# Substitutions in a minibinder against a ferritin-like protein

The target was a ferritin-like domain-containing protein from the Bacteroidota/Chlorobiota group.

Target sequence: MTNEIICNRLNEILALEISGALMYLHYSYYIYGHARIPIVGWLRSQSSEGMTHATEVGDKIISFGGDPVTAGSNKFNPSFESLDDMLRQTLRLEKEAFDAYAKLLGEVESENLVLRVFLENKIAEESEHIEEIEKMLRPDVVH

Starting binder sequence: SWFENQLRTTVDYYAAADAAAEDPESEDGKKTRAILEQASEILASVEENGLDEKELKARFLRFLKRLSKDDVVPPQ

Backbone model:
């Protein structure tokens, strides 16, 4: 793969990370009700974590001589009906990011070890997030 | 850890709300106490059982899901 192709793919991922961070922040504004405090806290921590991931991807783009994008992909619904609906929208974006990282890993030559390790670490992080959200979404929790 | 600090923040907020409640037997007063008790129980488990970060995260996220069943719905 050329550095140009790598940077184009990393910029697609960067746009997903920015969108996810903005999605969590946006949803946090609209949590109403008596129990809002810990839910808002969690959503805003997820927004902050998304920006940390965006920073790491942006730095990789620079290291390959590319220019990081400044805007997200706008791939989230600004409306939601419940926490479960928010979690389903979250899950969709997390799976899309996982797929983008995994697709790029499958295309990167074995000699590009630093990029491959970076992608593997991100895949592991996304996999853990996906598993937790899926467990939360199960309607009939068993012990 | 972030989850432990967030649970501490939650306990502090709802303990103050419980102490300030005009009618602790009202629906709002009962909700405040229930949230306080649930958050406090998770924190006590961290100290007694030494929950690792993954288990603490799982307990916290289940707590959030329970809270959403009561009255946390955004305007449409």
């Amino acid at each position: 793969m050329t550095n140009e192709i790598i940077c184009n793919r990393l910029n697609e991922i960067l746009a997903l990370e920015i969108s996810g961070a903005l999605m969590y922040l946006h949803y946090s504004y609209y949590i109403y009700g008596h129990a809002r405090i810990p839910i808002v806290g969690w959503l805003r921590s997820q927004s902050s974590e998304g920006m940390t991931h965006a920073t790491e991807v942006g730095d990789k783009i620079i290291s390959f001589g590319g220019d990081p994008v400044t805007a997200g992909s706008n791939k989230f619904n600004p409306s939601f009906e419940s926490l479960d609906d928010m979690l389903r929208q979250t899950l969709r974006l997390e799976k899309e990011a996982f797929d983008a990282y995994a697709k790029l890993l499958g295309e990167v030559e074995s000699e590009n070890l630093v990029l491959r390790v970076f992608l593997e670490n991100k895949i592991a992080e996304e996999s853990e997030h996906i598993e937790e959200i899926e467990k939360m979404l199960r309607p009939d929790v068993v012990h | 850890s972030w989850f432990e600090n967030q649970l501490r923040t939650t306990v502090d907020y709802y303990a103050a709300a419980d102490a300030a409640a005009e009618d602790p037997e009202s629906e709002d007063g009962k909700k405040t106490r229930a949230i306080l008790e649930q958050a406090s129980e998770i924190l006590a488990s961290v100290e007694e059982n030494g929950l690792d970060e993954k288990e603490l995260k799982a307990r916290f996220l289940r707590f959030l899901k329970r809270l959403s069943k009561d009255d946390v719905v955004p305007p449409q």

However plausible, the structures and binding effects described here were computed, not measured.

## W2→Y, Q6→W, Y14→E and D28→N

Binder W2 lay against target G41, W42 and S45, while Y14 hydrogen-bonded to the target's H34 backbone and covered I37 and P38. Binder Q6 grazed target I37, P38 and G41, and D28 grazed H34. The mutant scored far below the parent sequence and could not be placed reliably. Replacing two interface aromatics may have been costly, but no substitution could be singled out.

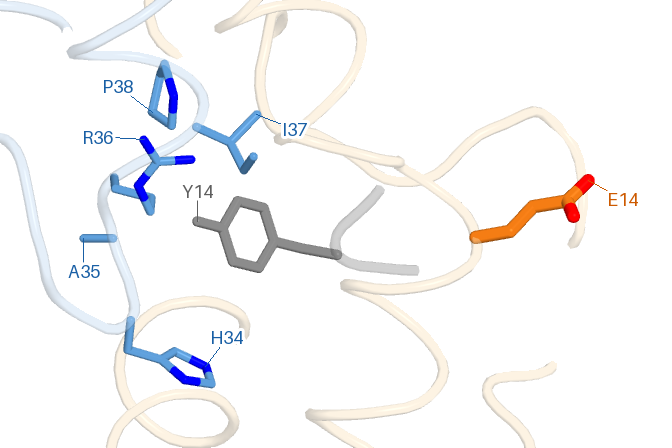
Y14→E, laid onto the parent's pose near target H34, I37 and P38, with the old side chain gray, the new one orange and target residues blue. Here and below, any dashes link polar atoms that lie close in one sampled model; the description keeps to bonds found in a majority of the models.

## I35→T

Binder I35, in the second helix, rested on target A35. Threonine was predicted to bind worse. No dependable pose emerged, but a smaller, polar side chain probably made a poorer partner for alanine's methyl group.

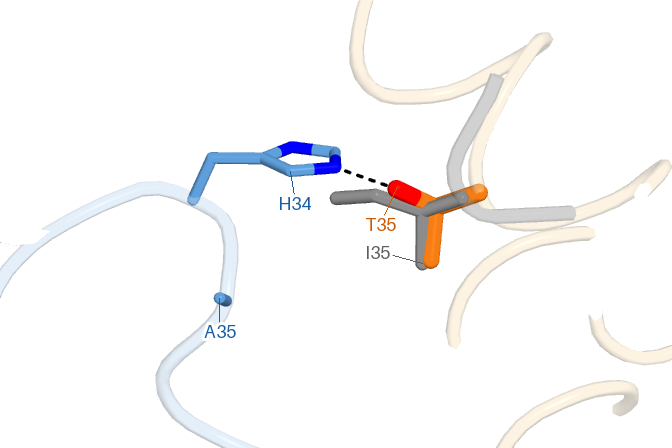
I35→T beside target H34 and A35.

## I35→L and P75→D

Binder I35 touched target A35, and P75, in the binder's tail, touched target Y32. The pair was predicted to be deleterious, and the binding mode was uncertain. Either the altered branching of leucine or a charge beside the target's aromatic ring could have been responsible.

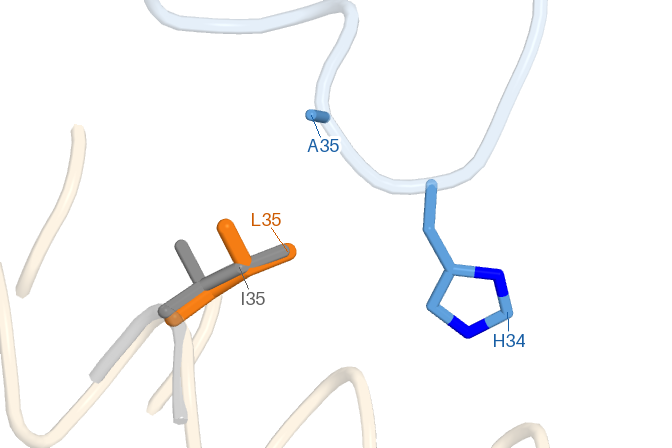
I35→L beside target H34 and A35.

## Y14→L

From the first helix, binder Y14 reached the target's H34 backbone, I37 and P38. Leucine was expected to reduce affinity sharply. The complex was poorly defined, but leucine lacks both ring and hydroxyl, suggesting that hydrophobicity alone was insufficient here.

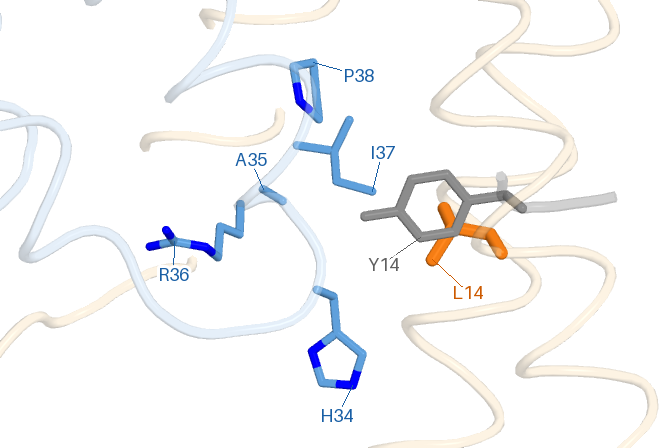
Y14→L near target H34, I37 and P38.

## Q6→E

Binder Q6 only skimmed target I37, P38 and G41. Glutamate was predicted to be neutral and was not kept. It skimmed the same residues, so this peripheral position apparently tolerated a charge.

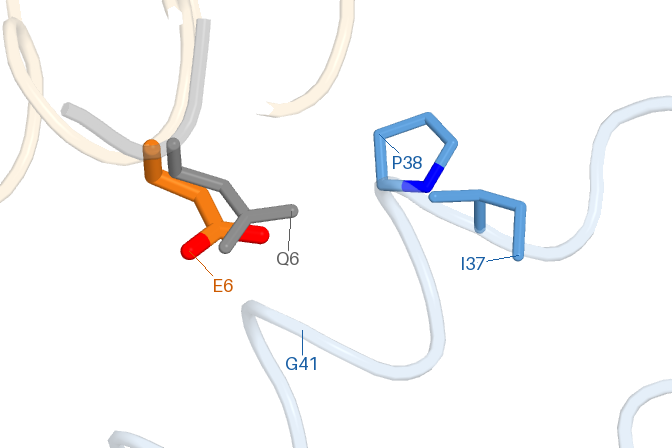
Q6→E near target I37, P38 and G41.

## Y14→K

Binder Y14 paired a hydrogen bond to the target's H34 backbone with packing on I37 and P38. Lysine scored far below it, leaving no trustworthy model. As with leucine, the likely cause was losing a broad ring tipped with a polar group.

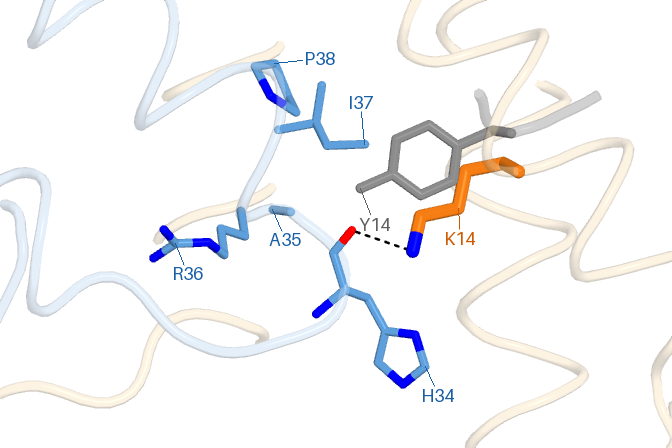
Y14→K near target H34, I37 and P38.

## L61→V

Binder L61, in the third helix, sat against target W42 and M136. The mutant was predicted to bind worse. Its pose was unresolved, though valine may have been too short for this patch, and it also favors helices less than leucine does.

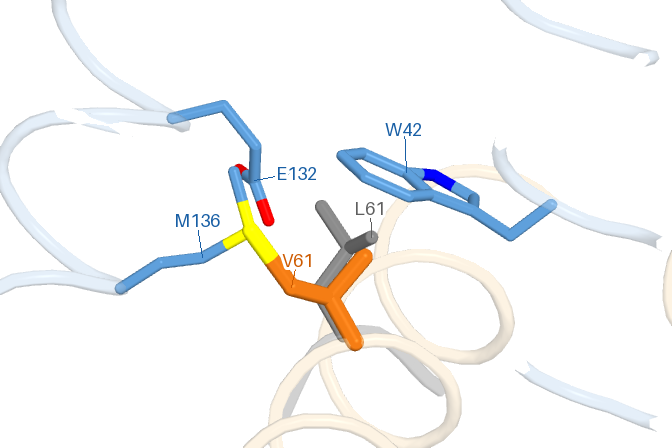
L61→V near target W42, E132 and M136.

## Y13→F, D28→L, K57→E and V73→P

Binder Y13 contacted target I37, and K57 contacted target E132. Binder D28 brushed target H34, while V73 brushed Y32 and E81. Together, the substitutions were expected to reduce affinity, and no clear pose was found. Placing glutamate opposite target E132 could have caused repulsion, although this was not tested alone.

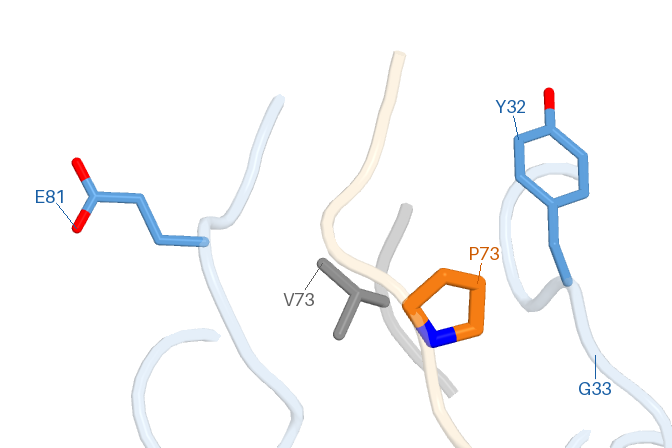
V73→P near target Y32, G33 and E81.

## K65→R

Binder K65 formed a salt bridge with target D84 and hydrogen bonds to the M136 and R138 backbones, and leaned on M136. Arginine scored about level with it, so the parent sequence stayed. It preserved those interactions and added target L137, suggesting that either long, positive side chain would serve.

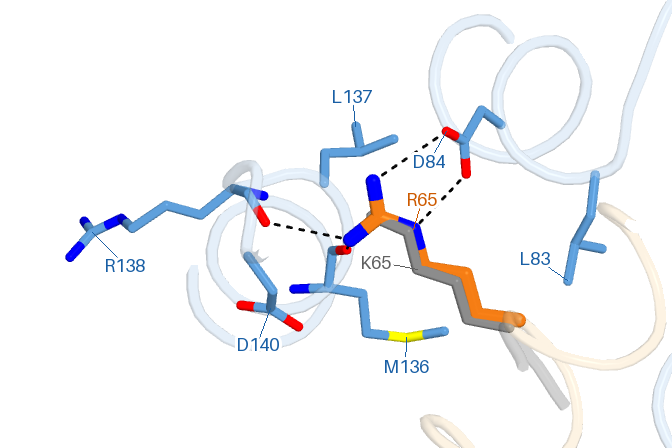
K65→R near target D84, M136, L137 and R138.

## L61→M

Binder L61 spanned target W42 and M136. Methionine was expected to leave affinity about unchanged and was not adopted. It held both contacts, though binder K65 lost its salt bridge to target D84. Unlike valine, methionine presumably had enough reach.

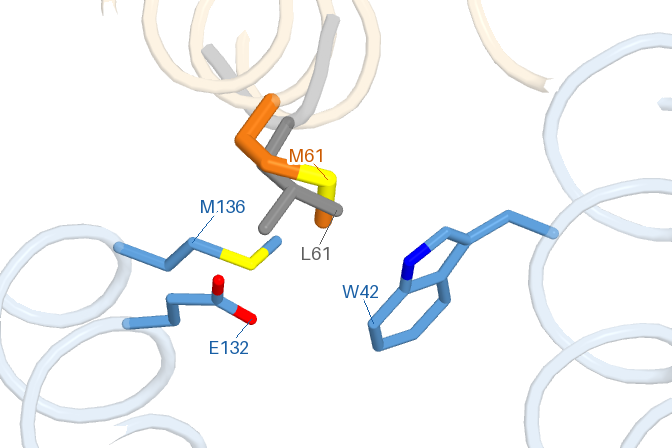
L61→M near target W42, E132 and M136.

## D71→M

Binder D71, just beyond the third helix, made only glancing contact with target Y32, G33, H34 and A35. The mutant was predicted to bind far better and became the parent sequence.

M71 settled against target I31, I39, S82 and L83. Binder V72 gained a backbone-to-backbone hydrogen bond with target Y32, and K57 gained a salt bridge with target E132, while some tail contacts and K65's bond to target R138 disappeared. The flexible, nonpolar methionine probably filled a largely hydrophobic site that aspartate could not use.

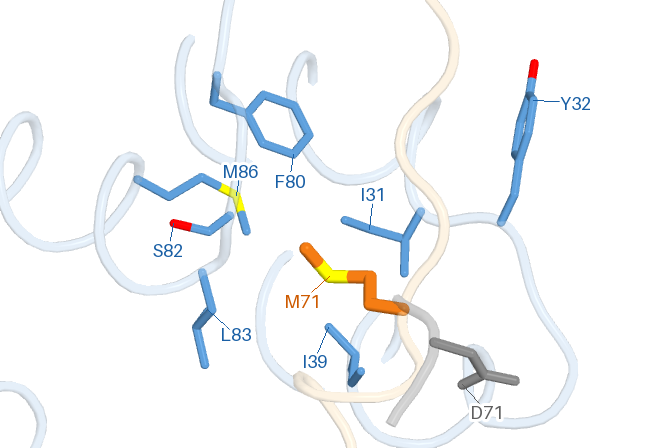
D71→M among target I31, I39, S82, L83 and M86.

## E37→D and P74→K

Binder E37 had no lasting target contact, whereas P74 lay on target Y30 and Y32. The pair was predicted to be neutral and was set aside. Binder D37 remained out of contact. K74 retained both tyrosine contacts and added a backbone hydrogen bond to target Y30, without evident net benefit.

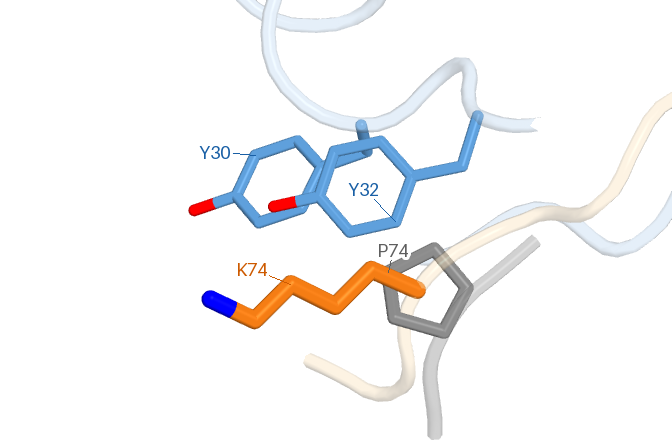
P74→K beside target Y30 and Y32.

## L43→K and V73→D

Binder L43 made no persistent contact with the target, and V73 rested on target F80. This mutant scored far below the parent sequence.

D73 only grazed target E81 and S82, binder M71 slipped off target S82 and L83, and binder F60 left target W42. Aspartate may have suited neither nonpolar F80 nor acidic E81. Alternatively, K43, still away from the target, may have disturbed the binder's fold.

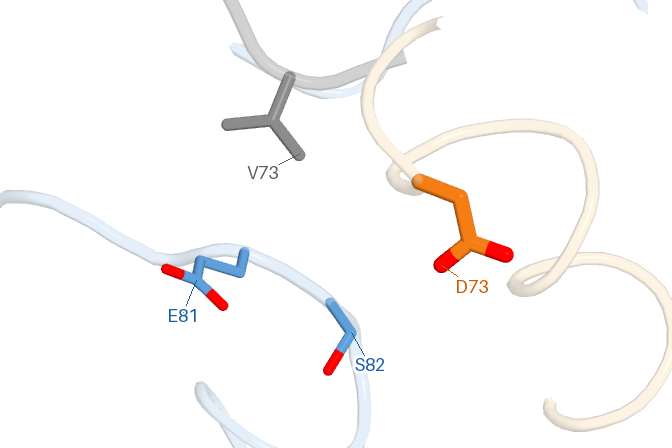
V73→D near target E81 and S82, with the old binder laid onto the new pose.

## D28→A, L61→Y, L67→K and V73→I

Binder D28 hydrogen-bonded through its backbone to target H34. Binder L61 touched target W42 and M136, L67 touched A35 and P38, and V73 touched F80. The combination was predicted to be deleterious.

The binder shifted. A28 kept its bond, and Y61 added target P38 and I39, but K67 and I73 scarcely reached the target. Binder F60 and L64 lost target W42, and F63 lost target P38. The bulky tyrosine or the charged lysine may have displaced this hydrophobic face.

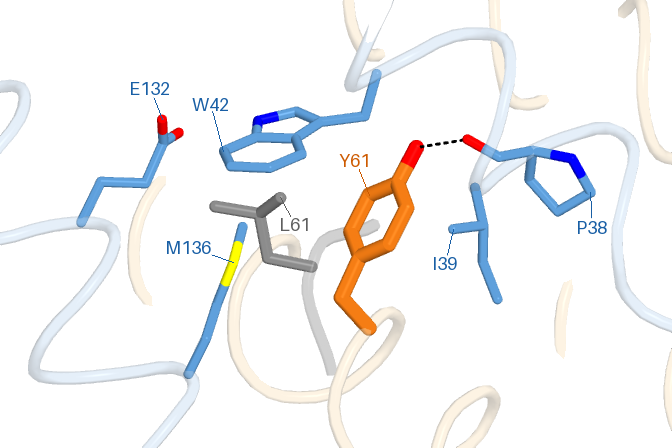
L61→Y near target P38, I39, W42, E132 and M136.

## T32→I and L67→I

Binder T32 hydrogen-bonded to target H34, and L67 covered target A35 and P38. The substitutions were expected to enhance affinity, and both entered the parent sequence.

Binder I32 packed against target H34, which now hydrogen-bonded to the side chain of binder D28. I67 kept leucine's contacts and added target I39. Closer nonpolar packing was a plausible reason, though the credit could not be divided.

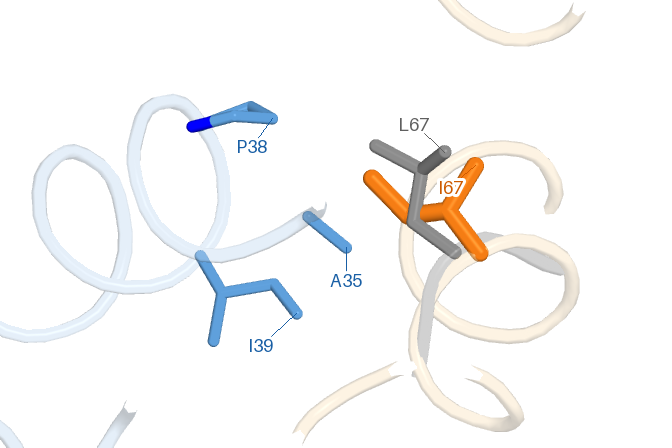
L67→I near target A35, P38 and I39.

## L61→D

Binder L61 now contacted target W42, E132 and M136. Aspartate was predicted to bind worse. It lost W42 and brought a negative charge close to E132, probably combining repulsion with the short reach suspected for valine.

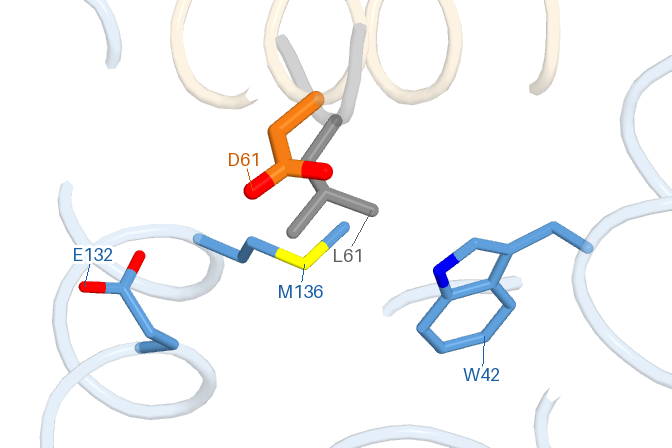
L61→D near target W42, E132 and M136.

## F3→Y, T10→D, D70→F and P74→K

Binder F3 and D70 had no regular target partners. Binder T10 touched target P38, and P74 touched Y30 and Y32. The mutant scored above the parent sequence and replaced it.

Y3 brushed target W42 and Q46, D10 stayed on P38, and F70 brushed the stretch from Y32 to A35. K74 again bonded to the target's Y30 backbone, using an amide hydrogen that proline lacks, and binder Q76 gained contact with Y30. Since P74→K had been part of a neutral pair earlier, the contacts did not clearly explain the gain.

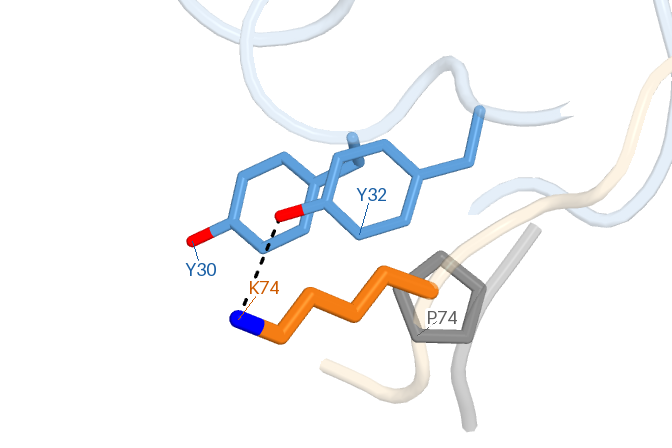
P74→K beside target Y30 and Y32.

## M71→Y

Binder M71 nestled among target I31, I39, S82 and M86. Tyrosine was expected to reduce affinity greatly and was not retained.

Y71 traded target M86 for L83, hydrogen-bonding to its backbone. Meanwhile, binder V72 lost target G33, and Q76 lost its bond to the target's F80 backbone. The rigid ring probably fitted less well than methionine and unsettled the tail.

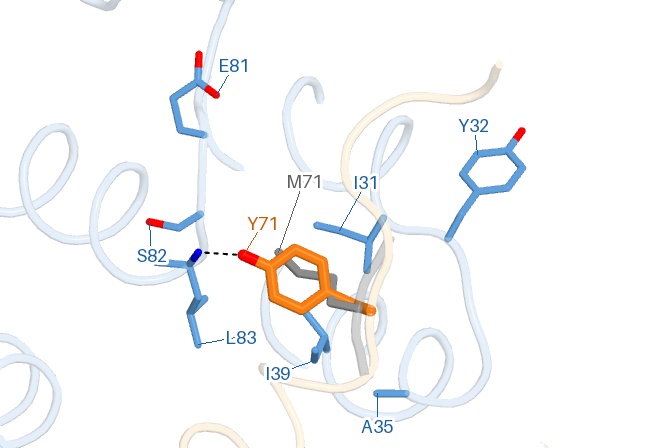
M71→Y among target I31, I39, S82 and L83.

## The resulting binder

The best design carried F3→Y, T10→D, T32→I, L67→I, D70→F, D71→M and P74→K. It was predicted to bind far better than the starting binder, with a confidently modelled interface.

Final binder sequence: SWYENQLRTDVDYYAAADAAAEDPESEDGKKIRAILEQASEILASVEENGLDEKELKARFLRFLKRISKFMVVKPQ

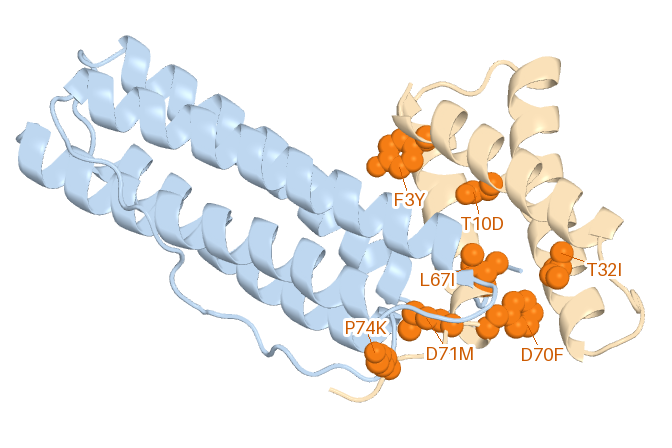
The final complex, with the target pale blue, the binder pale orange and side chains that differ from the start as orange spheres.

## What the predictions favor

The clearest predicted preferences were for methionine at binder position 71, against target I31, I39, S82 and M86, and tyrosine at 14, over target H34, I37 and P38. Aspartate and tyrosine fared poorly at 71, as did leucine and lysine at 14.

The predictions also favored leucine or methionine at binder position 61, facing target W42 and M136, and isoleucine at 35, facing target A35. Lysine or arginine suited position 65, opposite target D84. Isoleucines at 32 and 67 were favored as a pair. Binder W2, F60, F63 and L64 supplied further nonpolar cover around target P38 and W42, while the tail made backbone hydrogen bonds to target Y30, Y32 and F80.

The models argued against short or acidic side chains at binder position 61 and threonine at 35. Less certainly, because they came with other substitutions, they discouraged acidic residues at 57 and 73, lysine at 67 and tyrosine at 61. Throughout, a close nonpolar fit appeared to matter more than an extra hydrogen bond.